# Nanobody mutants against a DUF3168 domain-containing protein

The target was a DUF3168 domain-containing protein: MTEAPYAALTPVQAAVYAALTSDLLLTDMITGVFDDVPEDVVRPYVAFGESTETPDNAHGQFGRETVLTLDIWSEYGGFAEANAIAFRLNELLDQQPLVITGCRHVYTAFEFAATFRDPDKPDLRHAFTRFRIVTSKE

The starting nanobody, numbered sequentially along its chain, was: QLQLVESGGGLVQAGGSLRLSCTASGSPTAQGWFRQGPGKEREFVAYINGVTGGTYYADSVKGRFTISRDNAKNTLYLQMNSLKSEDTAVYYCAAVYNEGGHFYMVWGKGTRVTVSS

Structure prediction before any mutation:
Amino acid sequence: MTEAPYAALTPVQAAVYAALTSDLLLTDMITGVFDDVPEDVVRPYVAFGESTETPDNAHGQFGRETVLTLDIWSEYGGFAEANAIAFRLNELLDQQPLVITGCRHVYTAFEFAATFRDPDKPDLRHAFTRFRIVTSKE
Amino acid sequence: QLQLVESGGGLVQAGGSLRLSCTASGSPTAQGWFRQGPGKEREFVAYINGVTGGTYYADSVKGRFTISRDNAKNTLYLQMNSLKSEDTAVYYCAAVYNEGGHFYMVWGKGTRVTVSS
Repeated sequence: MTEAPYAALTPVQAAVYAALTSDLLLTDMITGVFDDVPEDVVRPYVAFGESTETPDNAHGQFGRETVLTLDIWSEYGGFAEANAIAFRLNELLDQQPLVITGCRHVYTAFEFAATFRDPDKPDLRHAFTRFRIVTSKE
Repeated sequence: QLQLVESGGGLVQAGGSLRLSCTASGSPTAQGWFRQGPGKEREFVAYINGVTGGTYYADSVKGRFTISRDNAKNTLYLQMNSLKSEDTAVYYCAAVYNEGGHFYMVWGKGTRVTVSS
């Protein structure tokens, strides 16, 4: 069982963190998964990006909908590394169950991904992938 | 220090079975097996997810190998049945540890499996 990096993670974020950090194939590709990225971290890595939570009464009276972004930072000259990491994140999360403390997981769906090159550092790539995670009251 | 201790390798005839074991110190977030055959790159064999208990296998071993874990003994097992000559390799136990979000992988020294015809 993996401890969350800091107490600031929501139950949904903590469940995603546990899913990512327990996957041997992903953990072999990257140096870590972070909420607060250390100053001297070696690329590639995944970080939690922006997250929003809204009511979703269509899936139950007390349903919740979280939109979660995962950022990928890669220093490979090209998009191949970032794309491979994004693909594995999708395999782990899209339509996959999560164990979330304090609520019932309804579904996770891939929503959107994009990859960008850094204008000042030619080998640096920033990618993100966004997931919609729907939960309900236990 | 963090250590992985493998055992169970040996010489076996094709069609036979072996059971490998690996004892890991501490609390890894994932454990699994890799192998490296003569003149080949190291390849993934199987792993078990420490959170879900889910198991994953390379296509070349599905249906023949079974990975499991005994939490009371802190030991990972690989049951290898219906062995073939292409399974001849040094088998390495691997574990991933997570410290504050940083991953590091620890490898055992390996245990040799030789499958004779």

Nothing was measured in a lab: every structure and every outcome came from a computer prediction.

## The CDR3 loop

Let's begin in the binder's CDR3 with H102->R/M105->K, which made the modelled interaction stronger. R102 kept histidine's contact with target F34, reached P38 and formed a salt bridge with D40. K105 gave up methionine's contact with target L24 but paired with D28. Positive charges plausibly suited these acidic neighbors, though neither mutation could be credited alone. This mutant became the incumbent, the design to beat.

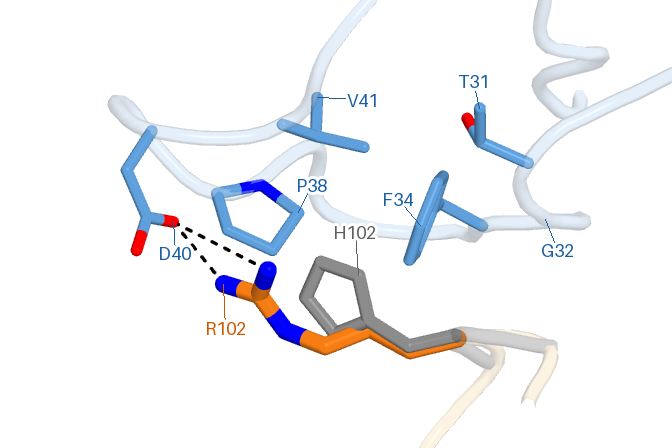
H102->R near target F34, P38 and D40, with the old side chain gray, the new one orange and target residues blue. Only one of the repeated predictions is pictured each time, with dashes for its possible hydrogen bonds; a bond that most other predictions lack is treated as absent in the text.

In the same loop, N98->Q was computed to be unfavorable. Glutamine still hydrogen-bonded to target Y17, but the backbone of binder G101 lost its own bond to that tyrosine. Perhaps the extra methylene nudged the loop out of position.

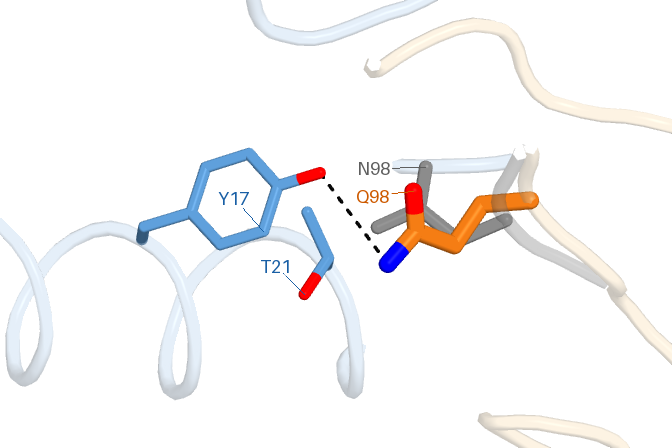
N98->Q beside target Y17 and T21.

## CDR1 and its surroundings

G32->R/G100->L, replacing glycines just after CDR1 and within CDR3, underperformed badly in silico. Binder G32 had only grazed target L24, and G100 target Y17 and F34. The mutant could not be placed reliably, so crowding at either position was only a guess.

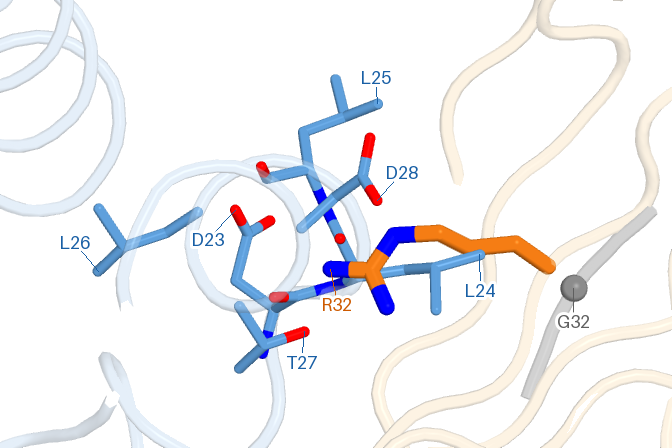
G32->R laid onto the earlier design's pose, near target D23 through D28.

With T29->H/G50->L, in CDR1 and CDR2, the modelled interaction got much weaker. T29 had hydrogen-bonded to the backbone of target T21, which histidine merely brushed, and leucine lost glycine's faint contact with target S22. Binder A30 also left S22. New packing on target L24 and L25 apparently could not compensate.

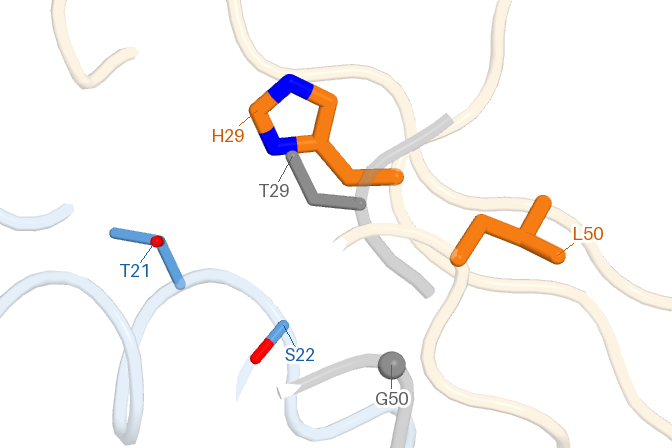
T29->H/G50->L with target T21 and S22.

Just before CDR2, Y47->K was expected to hurt severely. Tyrosine had hydrogen-bonded to target D23 and R88 while lying against D23, L24 and L25. Lysine yielded no trustworthy pose, possibly because a flexible, charged chain could not replace a ring against those leucines.

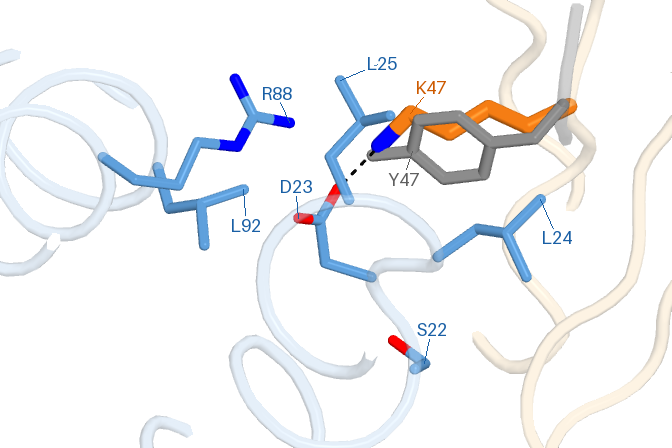
Y47->K among target D23, L24, L25 and R88.

Back in CDR1, Q31->I outperformed the incumbent in silico and was carried forward. Both side chains only skimmed target L24, so the contacts did not explain the gain.

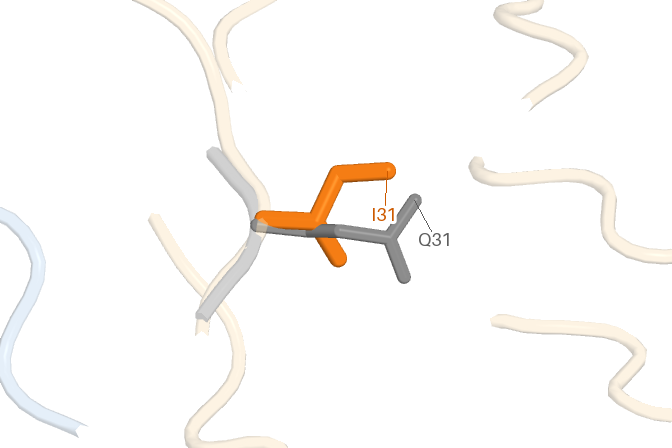
Q31->I, with no target residue close enough to draw.

I31->F/G101->D changed that position again, along with CDR3, and left the modelled interaction about the same. Phenylalanine had no consistent target contact. Aspartate lost glycine's backbone bonds to target Y17 and V33, and binder R102 let go of P38 and D40. New packing elsewhere, on target S22, L24 and D28, may have offset this. The incumbent stayed.

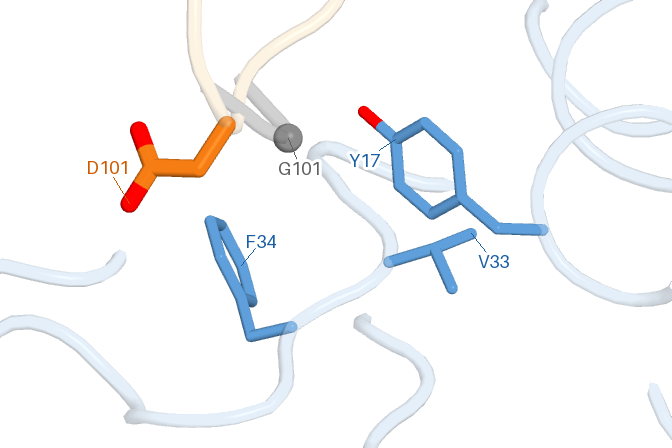
G101->D near target Y17, V33 and F34.

What about A30->Y, also in CDR1? It was computed to be highly unfavorable. Alanine had nestled against target S22 and L24, whereas the mutant had no dependable placement. A space that suited a methyl group probably could not hold a ring.

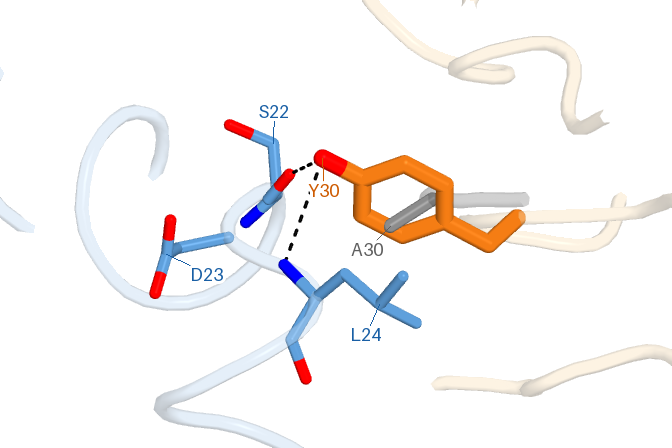
A30->Y beside target S22, D23 and L24.

## CDR3 and the framework face

The CDR3 pair R102->D/F103->H greatly weakened the modelled interaction. F103 had contacted target T21, T27 and I30 through V33, with a backbone bond to T31, while R102 had paired with target D40. No reliable pose emerged. Charge reversal, loss of the hydrophobic ring, or both could have been responsible.

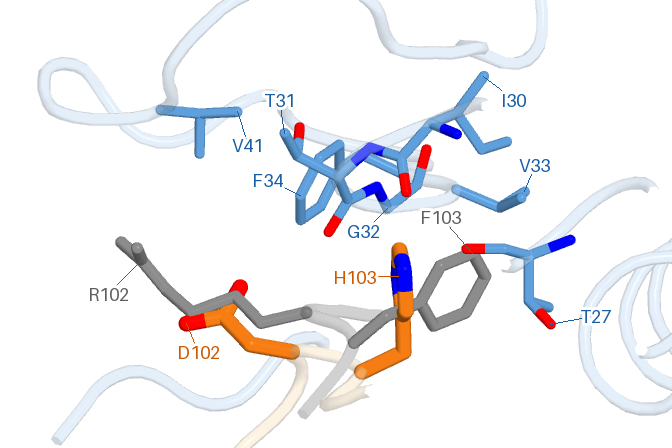
R102->D/F103->H laid onto the earlier design's pose, near target T27 and I30 through F34.

Next door, G101->Y was expected to help, and it joined the incumbent. Tyrosine kept the backbone bond to target Y17 and added packing against it, though the bond to target V33 disappeared. Binder N98 shifted its packing from T21 to Y17, and binder T29 and F34 gained contacts with S22 and D28, respectively. These gains seemingly outweighed R102's separation from target P38 and D40.

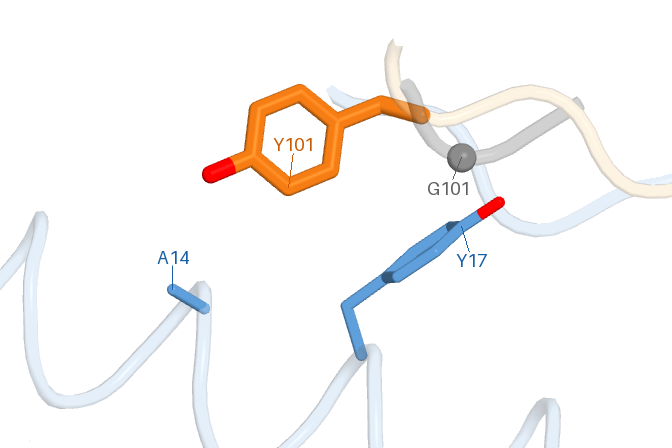
G101->Y near target A14 and Y17, with the old binder laid onto the new pose.

On the framework, Y47->R underperformed by a wide margin in silico. Tyrosine had supplied a hydrogen bond to target D23 and packing on D23 and L24. Arginine, like lysine, left the pose uncertain, suggesting that a nearby acid was not enough to make a positive charge fit.

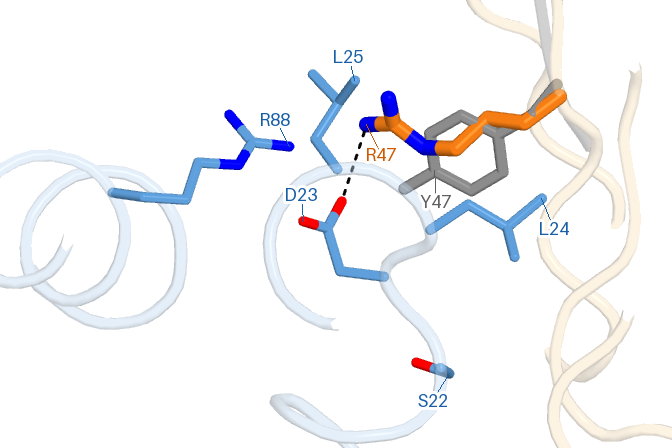
Y47->R among target D23, L24, L25 and R88.

Returning to CDR3, K105->F made no appreciable computed difference and was not kept. Phenylalanine lost the salt bridge to target D28, preserved the packing on T27 and D28, and added L24. Hydrophobic contact seemed a roughly even trade for the charge pair.

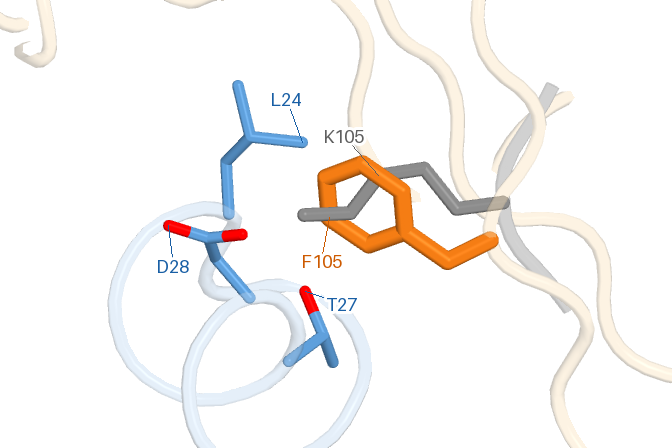
K105->F beside target L24, T27 and D28.

## Around target Y17 and S22

N98->L, in CDR3, was computed to be strongly unfavorable. Asparagine had hydrogen-bonded to Y17 and T21 on the target helix, while leucine could only rest against them. The backbones of binder Y101 and R102 also lost their bonds to Y17. R102 regained its salt bridge with target D40, but the hydrogen-bond network appeared to matter more.

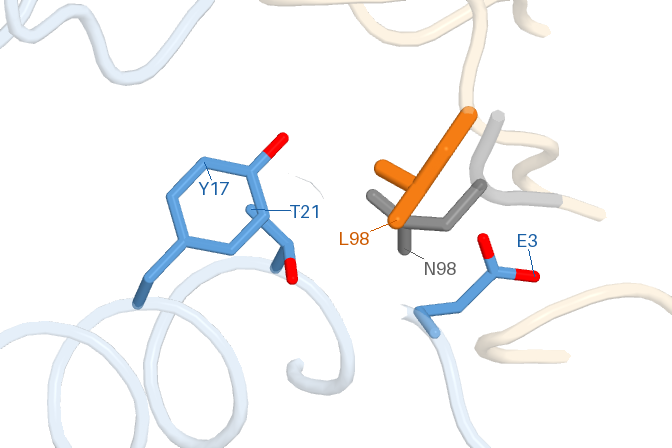
N98->L with target E3, Y17 and T21.

For N49->S/Y101->H, spanning CDR2 and CDR3, the modelled interaction got far weaker. N49 had packed against target S22 and hydrogen-bonded to both its side chain and its backbone, but the shorter serine scarcely reached it. Histidine only brushed target Y17 and V33, without tyrosine's packing or backbone bond. Either loss could have contributed.

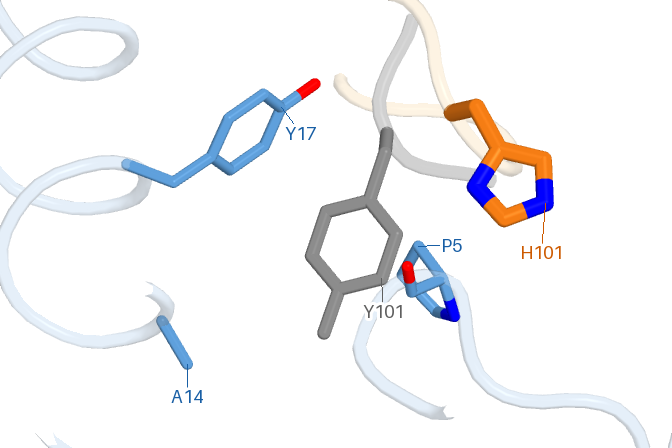
Y101->H near target P5, A14 and Y17.

The CDR3 mutation R102->W was expected to hurt considerably. Tryptophan kept the backbone bond to target Y17 and the packing on target F34, and even added P38, while binder Y47 picked up L25. However, binder N98 lost both its hydrogen bond and its packing with Y17. The bulky ring may have gained its contact at the expense of the rest of the loop.

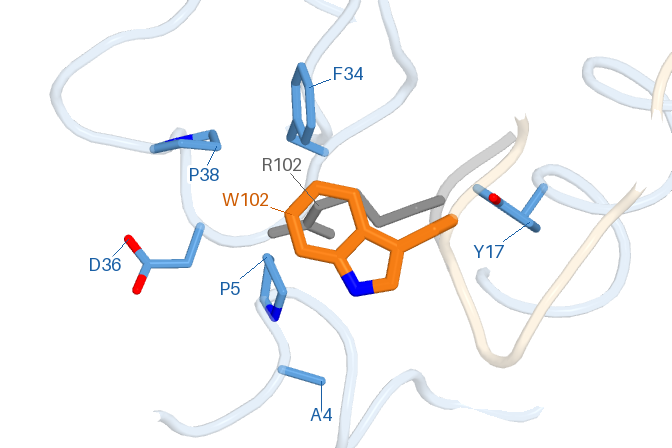
R102->W among target Y17, F34, D36 and P38.

## The whole interface

The best design carried Q31->I/G101->Y/H102->R/M105->K and far outperformed the start in silico, with a confidently predicted interface.

Its sequence was: QLQLVESGGGLVQAGGSLRLSCTASGSPTAIGWFRQGPGKEREFVAYINGVTGGTYYADSVKGRFTISRDNAKNTLYLQMNSLKSEDTAVYYCAAVYNEGYRFYKVWGKGTRVTVSS

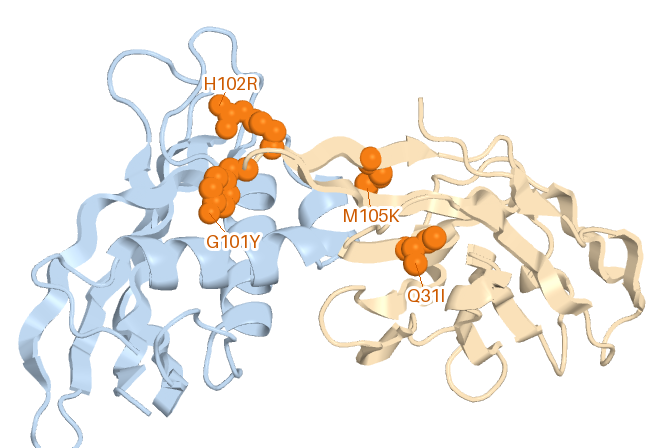
The final complex, with the target pale blue, the binder pale orange and side chains that differ from the start as orange spheres.

So what did this target want? Around target Y17, the predictions favored a closely fitted CDR3: asparagine at 98 for hydrogen bonds, tyrosine at 101 for packing, and arginine at 102, even without its salt bridge. Beside them, the ring of binder F103 lay across target T21, T27 and I30 through G32. Position 105 accepted either lysine or phenylalanine near target D28, which also paired with binder R42 in the final model.

Along target T21 through L25, the predictions favored a small alanine at binder position 30 and a tyrosine at 47, with isoleucine at 31 helping for reasons the contacts did not reveal. Binder T29 and N49 supplied hydrogen bonds, although they, like F103, were only ever changed alongside another residue.

The predictions argued against bulk at binder position 30, positive charge at 47, a longer or nonpolar side chain at 98, and tryptophan at 102. Across these mutants, an added contact was not expected to help when it cost the hydrogen bond between binder N98 and target Y17.